# Ranking minibinder variants against bleomycin resistance protein

Target, bleomycin resistance protein: MTSGTKAPPNVKQAVPFFTVENMENSLRFYVQGLGFTMNKKWIDEGKLRWCWLEHGDAALMLQESRKEGQHSWRPSGKVGEGVSICFICGDALAIYREITSRGIAAKRPFVGNAMWVTSVADPDGYRLDFESPTDAPEESEYTPENP

Starting binder: MTEEQREEYRHMVFVAAVQTATDARKAGSDEEYMAVLRENGAEVLASLRELPGLSDEDVDAEFEKYLEIFAAIVETDPWLRARR

Co-folded model of the target and the binder:
Amino acid sequence: MTSGTKAPPNVKQAVPFFTVENMENSLRFYVQGLGFTMNKKWIDEGKLRWCWLEHGDAALMLQESRKEGQHSWRPSGKVGEGVSICFICGDALAIYREITSRGIAAKRPFVGNAMWVTSVADPDGYRLDFESPTDAPEESEYTPENP
Amino acid sequence: MTEEQREEYRHMVFVAAVQTATDARKAGSDEEYMAVLRENGAEVLASLRELPGLSDEDVDAEFEKYLEIFAAIVETDPWLRARR
């Protein structure tokens, strides 16, 4: 009897799915800025409408809102409020240094729940938190010359 | 070439450059990296030559834009910069 062995969970993965105003701006942010790769795409009438981006084991999807036409729509109101996508990573401070060197605005990282947290908003306002373990004291702020 | 065509082709060129950078970043060796650049570039040129409303000069200009966008991505990606 293998009573200690459980069937694998039916849910395999959660993947954030963002509606974006301008796919090109988002790709500059995620690909150039954060090092994501575009592993799948869907083009309709010459326009990139959807893509699947990966970084290590993490994935997210982007879909551009239609601005005109019979099926146009966009989210009502401000996007990204009340939700953050947390990425567990090897070195959140390295991410901060890399993105700020490229001119991406990010608040100075701080320590929360034993993690360095680098927070950034994408071009539409979707919030991303990159987190990596640390022994630094809670509520410490990162000073780039004293990592 | 209509304004709609111009915007569509500009967008195609941008997407192709992002795809080339994605493929280049996944290369496992310098030889694979150079093969990606060569093969993707040839595919882009072939695609541009099939588009309506582009002269040979227009094709060359659009290909130059593709190369410029790719170069800009290389400049801002530390991994790609290291392989140059």

All structures and outcomes here were computed, and none was measured in an experiment.

## Helix 1 and the target surface

Round 1 made His11Asn in the binder's first helix, where histidine hydrogen-bonded to target Glu24 and the Leu48 backbone and packed against Glu24 and Lys47. The mutation was predicted to weaken binding. No reliable pose emerged, but asparagine may be too short to bridge those partners.

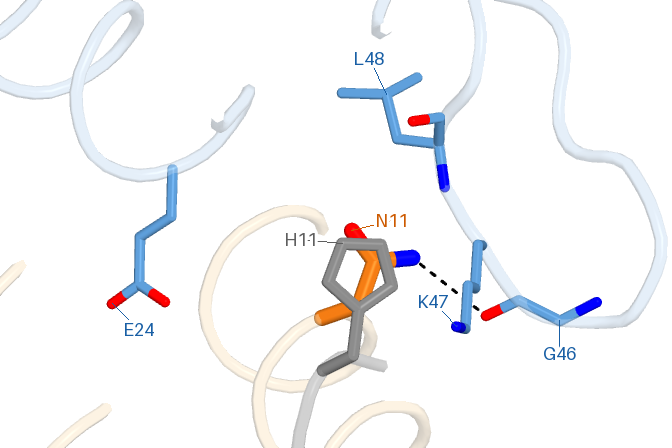
His11Asn beside target Glu24, Gly46, Lys47 and Leu48, with the old side chain gray, the new one orange and the target blue. Only one of the repeated predictions is pictured each time, with dashes for its possible hydrogen bonds; the text follows the consensus of the predictions, so the two can differ.

Phe14Ile, in round 2, replaced a ring lying against target Glu24, Leu27 and Arg28. It was predicted to impair binding severely. The pose was uncertain, though isoleucine probably cannot cover this target helix as phenylalanine did.

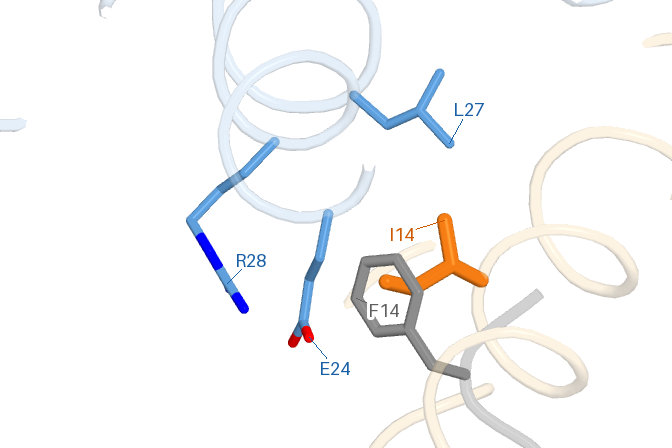
Phe14Ile with target Glu24, Leu27 and Arg28.

Binder Arg10 formed a salt bridge with target Glu24, and round 3 tried Arg10Lys. This was predicted to weaken binding and left the new contacts unresolved. Since the charge was retained, arginine's reach or hydrogen-bonding geometry likely mattered.

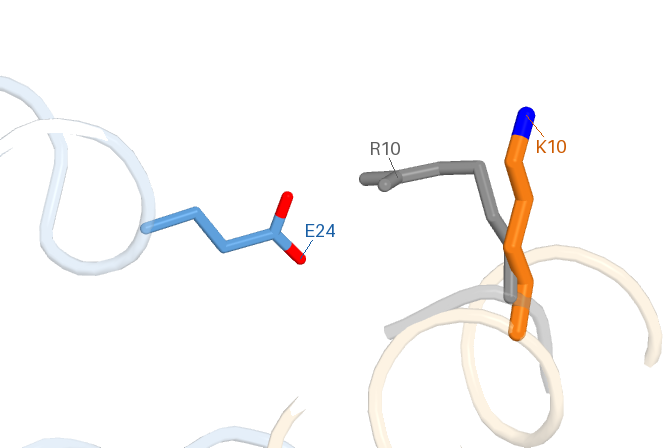
Arg10Lys with target Glu24.

Round 4 introduced Thr22Ile where threonine touched target Thr37 and Met38 and hydrogen-bonded to the Met38 backbone. Binding was predicted to weaken sharply. There was no dependable structure, but isoleucine lacks the hydroxyl that probably suited this strand.

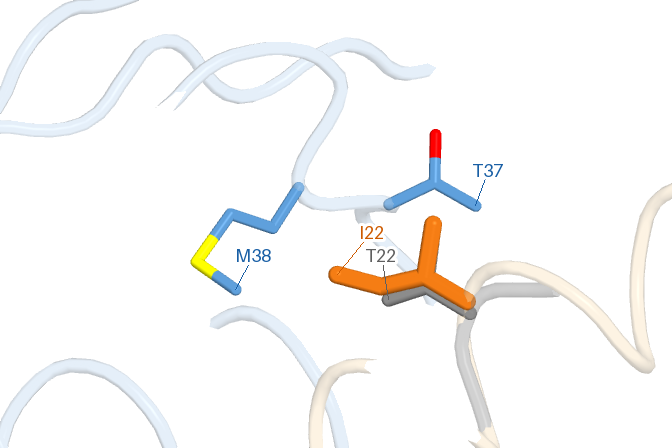
Thr22Ile overlaid on the parent pose, with target Thr37 and Met38.

His11Asp, in round 5, replaced the histidine linking target Glu24 and Leu48. It was predicted to impair binding greatly, and its placement was unclear. Aspartate resembles asparagine in size, so repulsion from Glu24 may explain the heavier penalty.

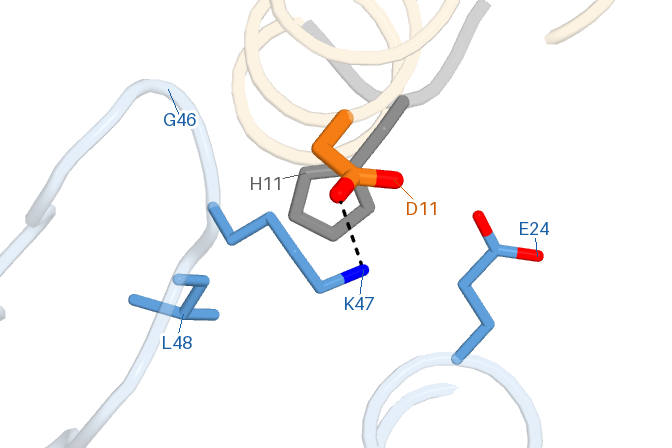
His11Asp with target Glu24, Gly46, Lys47 and Leu48.

## Around target Arg102 and Glu24

Round 6 moved to binder helix 4 with Pro78Asp, changing a residue that rested on target Arg102. The mutation was predicted to weaken binding. An acid near arginine might seem attractive, but no trustworthy pose showed a salt bridge or explained the loss.

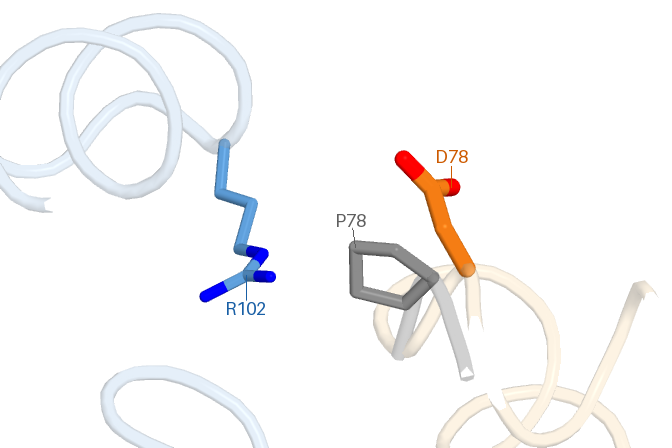
Pro78Asp overlaid on the parent pose, with target Arg102.

Round 7 combined Phe14Ile, Arg25Met and Ile73Val. Binder Phe14 had covered target Glu24, Leu27 and Arg28, Arg25 had grazed Gly35, and Ile73 in helix 3 had touched Gln32. Together they were predicted to impair binding severely, with no settled pose. Phe14Ile could suffice to explain this, given its result alone.

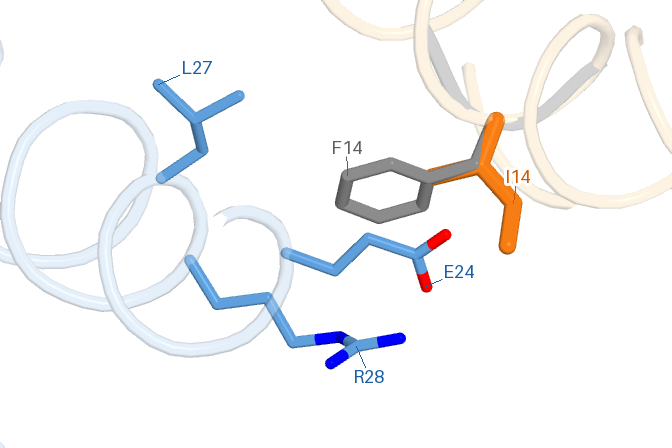
Phe14Ile from round 7 on the parent pose, with target Glu24, Leu27 and Arg28.

Arg10Lys, His11Asp and Ile73Asn came together in round 8, altering two partners of target Glu24 and one of Gln32. The set was predicted to weaken binding greatly and could not be placed reliably. The first two had each been harmful alone, while the share of Ile73Asn remained unknown.

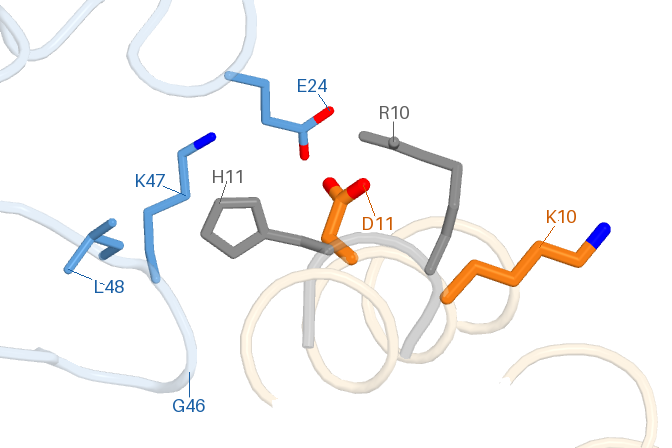
His11Asp and Arg10Lys on the parent pose, with target Glu24, Gly46, Lys47 and Leu48.

In round 9, His11Met put a flexible, nonpolar chain where histidine met target Glu24, Lys47 and Leu48. It was predicted to impair binding. Its contacts were uncertain, but bulk alone apparently could not replace the ring and its hydrogen bonds.

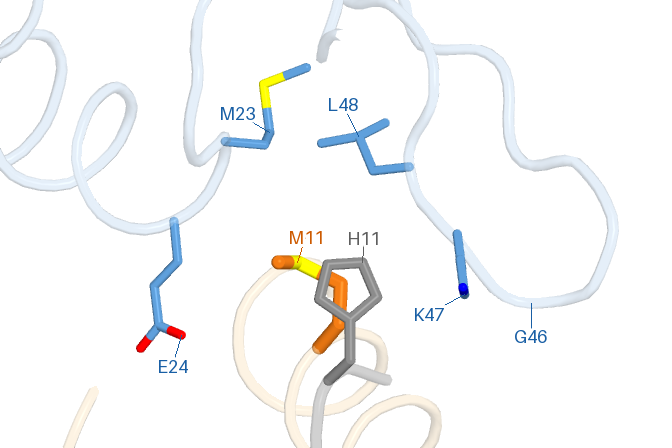
His11Met with target Met23, Glu24, Gly46, Lys47 and Leu48.

Round 10 tested Phe14Arg at the contact with target Glu24, Leu27 and Arg28. Binding was predicted to weaken drastically, and no clear pose resulted. A positive charge plausibly fitted poorly beside hydrophobic Leu27 and positive Arg28.

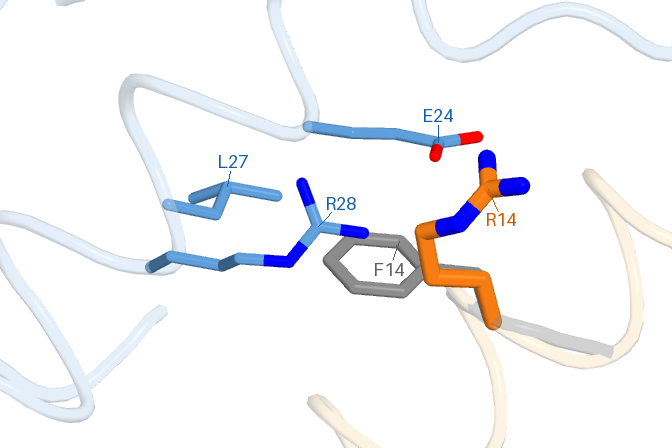
Phe14Arg on the parent pose, with target Glu24, Leu27 and Arg28.

Round 11 grouped Gln5Glu, His11Glu and, in helix 2, Ser47Glu. Only His11 had steady target contacts, with Glu24, Lys47 and Leu48. The group was predicted to impair binding. An acid facing Glu24 was a likely cause, although the pose was unresolved and no mutation was isolated.

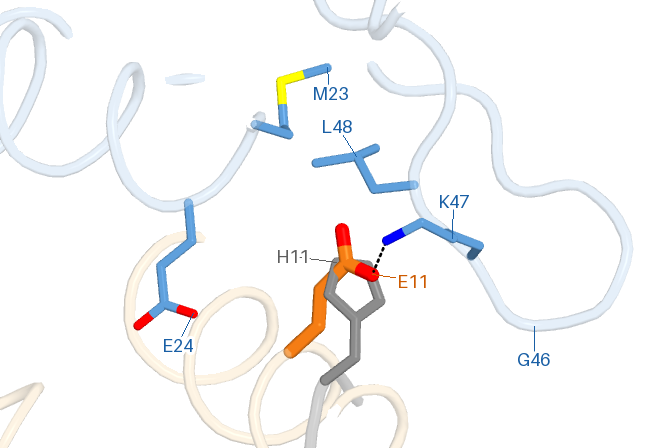
His11Glu from round 11, with target Met23, Glu24, Gly46, Lys47 and Leu48.

Pro78Trp, in round 12, enlarged the residue lying against target Arg102. It was predicted to leave binding essentially unchanged and was not kept. Tryptophan packed against target Glu98, while binder Arg81 came near the like-charged Arg102, so the effects may have cancelled.

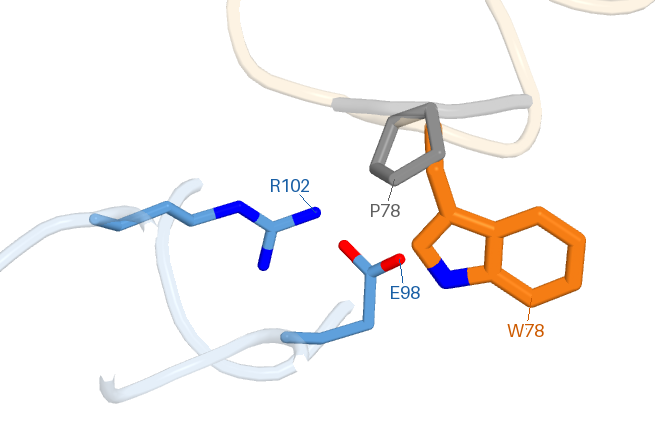
Pro78Trp with target Glu98 and Arg102.

## Along the target's strands and loops

Round 13 made His11Leu, removing the ring that hydrogen-bonded to target Glu24 and the Leu48 backbone. This was predicted to weaken binding. No firm pose was available, but leucine probably shared methionine's problem of leaving polar partners unsatisfied.

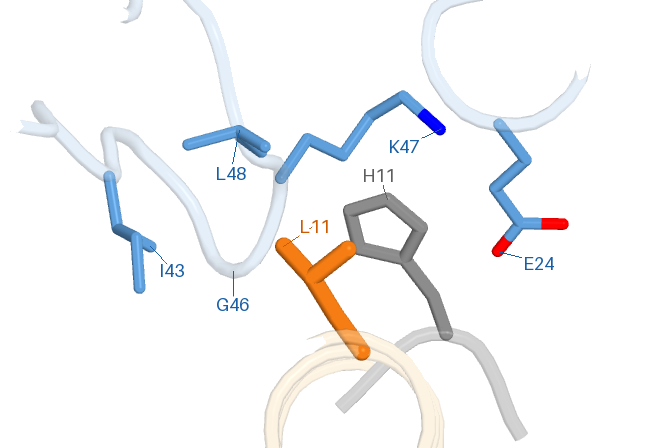
His11Leu with target Glu24, Ile43, Gly46, Lys47 and Leu48.

Thr22Trp, in round 14, replaced the small residue against target Thr37 and Met38. It was predicted to impair binding, though less than isoleucine had. Losing the hydroxyl may again have mattered, but without a reliable structure the milder penalty went unexplained.

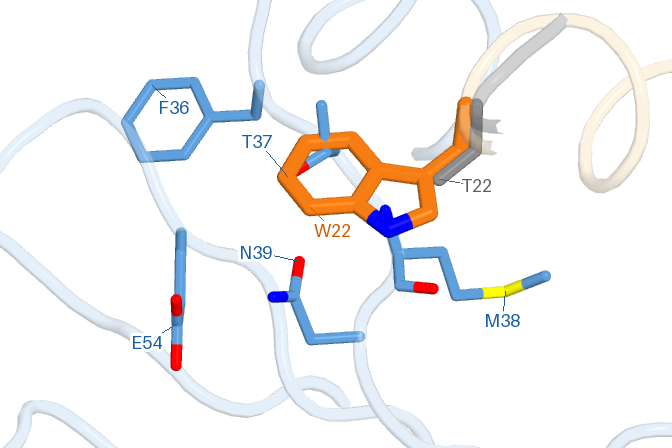
Thr22Trp on the parent pose, with target Phe36, Thr37, Met38, Asn39 and Glu54.

Round 15 joined His11Glu with Asp58Glu and Thr76Ser in helix 3. Binder His11 had bridged target Glu24 and Leu48, Asp58 had no lasting contact, and Thr76 had hydrogen-bonded through its backbone to target Arg102. The combination was predicted to weaken binding and gave no convincing pose. Histidine loss was again a suspect, although the three effects could not be separated.

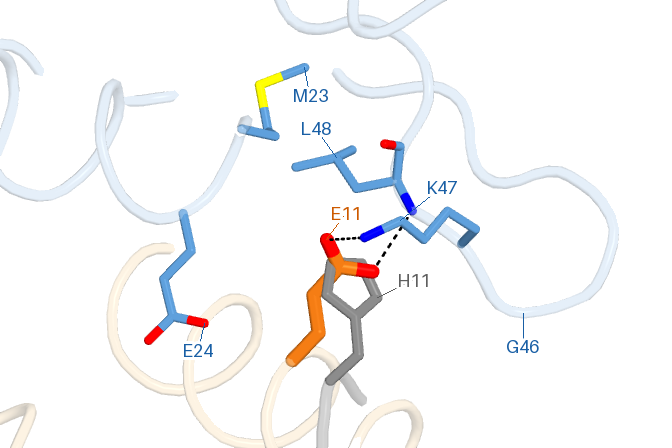
His11Glu from round 15, with target Met23, Glu24, Gly46, Lys47 and Leu48.

The starting design was still the parent when round 16 applied Met12Leu to a helix 1 residue that only brushed target Gly46. The mutation was predicted to improve binding, and this variant became the parent. Leucine packed against target Ile43 and Gly46, while binder Ile73 lost contact with Gln32. The branched side chain probably fitted better where strand meets loop.

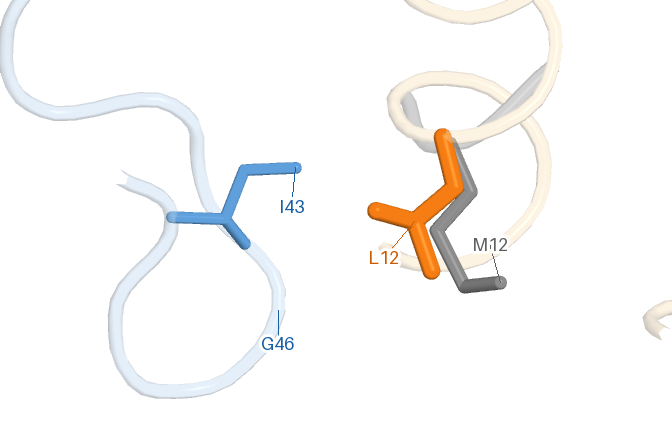
Met12Leu with target Ile43 and Gly46.

Round 17 added Thr22Leu to that parent, whose threonine lay against target Thr37 and Met38. It was predicted to impair binding severely and was dropped. The contacts were uncertain, but as with isoleucine and tryptophan, a larger hydrophobic residue seemed ill-suited to this backbone.

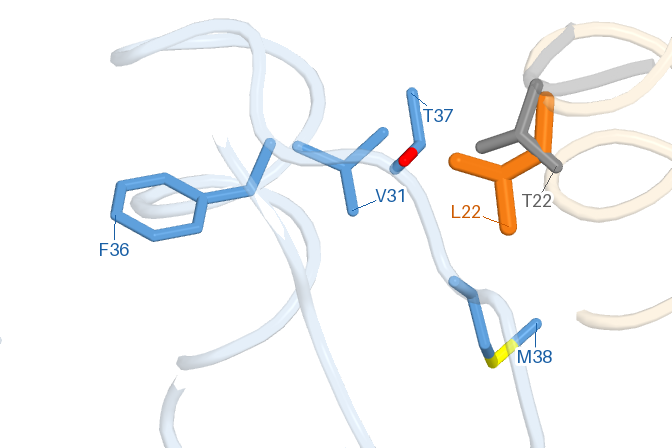
Thr22Leu on the parent pose, with target Val31, Phe36, Thr37 and Met38.

## Helix 3 and the target's Met38 strand

Ile69Glu, in round 18, changed a helix 3 residue with no persistent target contact. It was predicted to strengthen binding greatly and was carried forward with Leu12. Glutamate made no steady contact either, although binder Ile73 regained its packing against target Gln32. These contacts did not explain so large a gain, and longer-range attraction to target Arg28 was only a possibility.

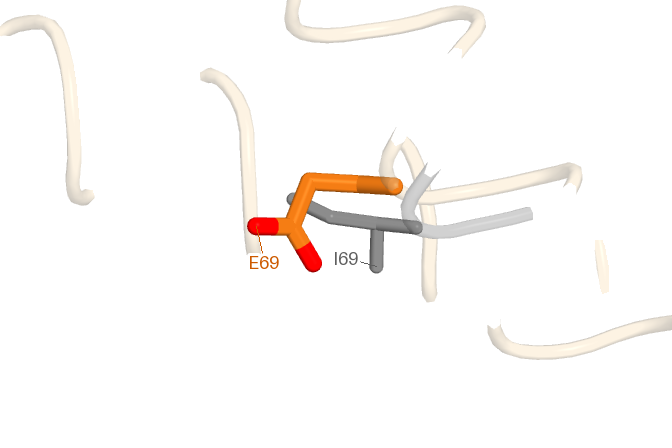
Ile69Glu, with no target residue near enough to draw.

Round 19 combined Thr22Ser, Glu62Phe and Trp79Arg. Binder Thr22 had touched target Thr37 and Met38, whereas Glu62 in helix 3 and Trp79 in helix 4 had no stable target partners. The set was predicted to improve binding, and all three were kept. Ser22 retained the packing and hydrogen-bonded to the Met38 backbone, while Phe62 and Arg79 made no steady contacts.

Elsewhere, binder Glu69 gained a salt bridge with target Arg28, and Thr76 a hydrogen bond to the target's Gln32 backbone. Binder Arg25 gained packing against target Thr37 but lost a hydrogen bond to the Gly35 backbone. The smaller serine may have let the binder settle closer, but no single mutation could be credited.

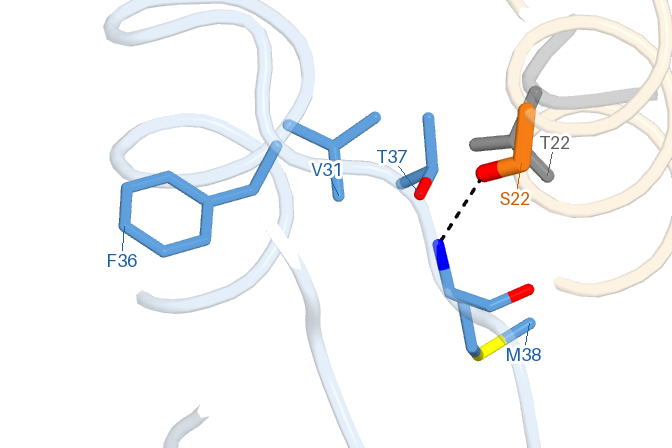
Thr22Ser with target Val31, Phe36, Thr37 and Met38.

## The whole interface

The top-ranked design carried Met12Leu, Thr22Ser, Glu62Phe, Ile69Glu and Trp79Arg, which together were predicted to strengthen binding greatly over the start, with a confidently modelled interface.

Final binder: MTEEQREEYRHLVFVAAVQTASDARKAGSDEEYMAVLRENGAEVLASLRELPGLSDEDVDAFFEKYLEEFAAIVETDPRLRARR

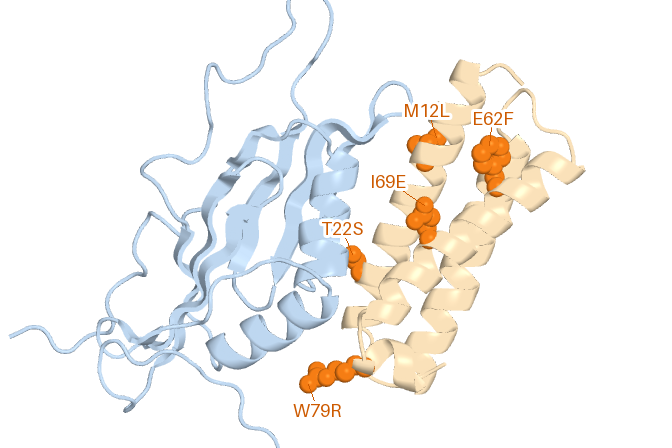
The final complex, with the target pale blue, the binder pale orange and side chains differing from the start as orange spheres.

The predictions favored an interface carried by binder helix 1. Arg10 paired with target Glu24, His11 bridged Glu24 and the Leu48 backbone, and aromatic Phe14 covered Leu27 and Arg28. Leucine suited binder position 12 beside target Ile43, and a small hydroxyl-bearing residue suited position 22 beside the Met38 backbone. Binder Val15, Val18 and Gln19 also made contacts but were never varied.

On helix 3, the predictions favored glutamate at position 69, which ultimately paired with target Arg28, while binder Ile73 and Thr76 met Gln32. They disfavored lysine at binder position 10, isoleucine or arginine at 14, larger hydrophobic residues at 22, aspartate at 78, and every tested replacement of His11, especially aspartate.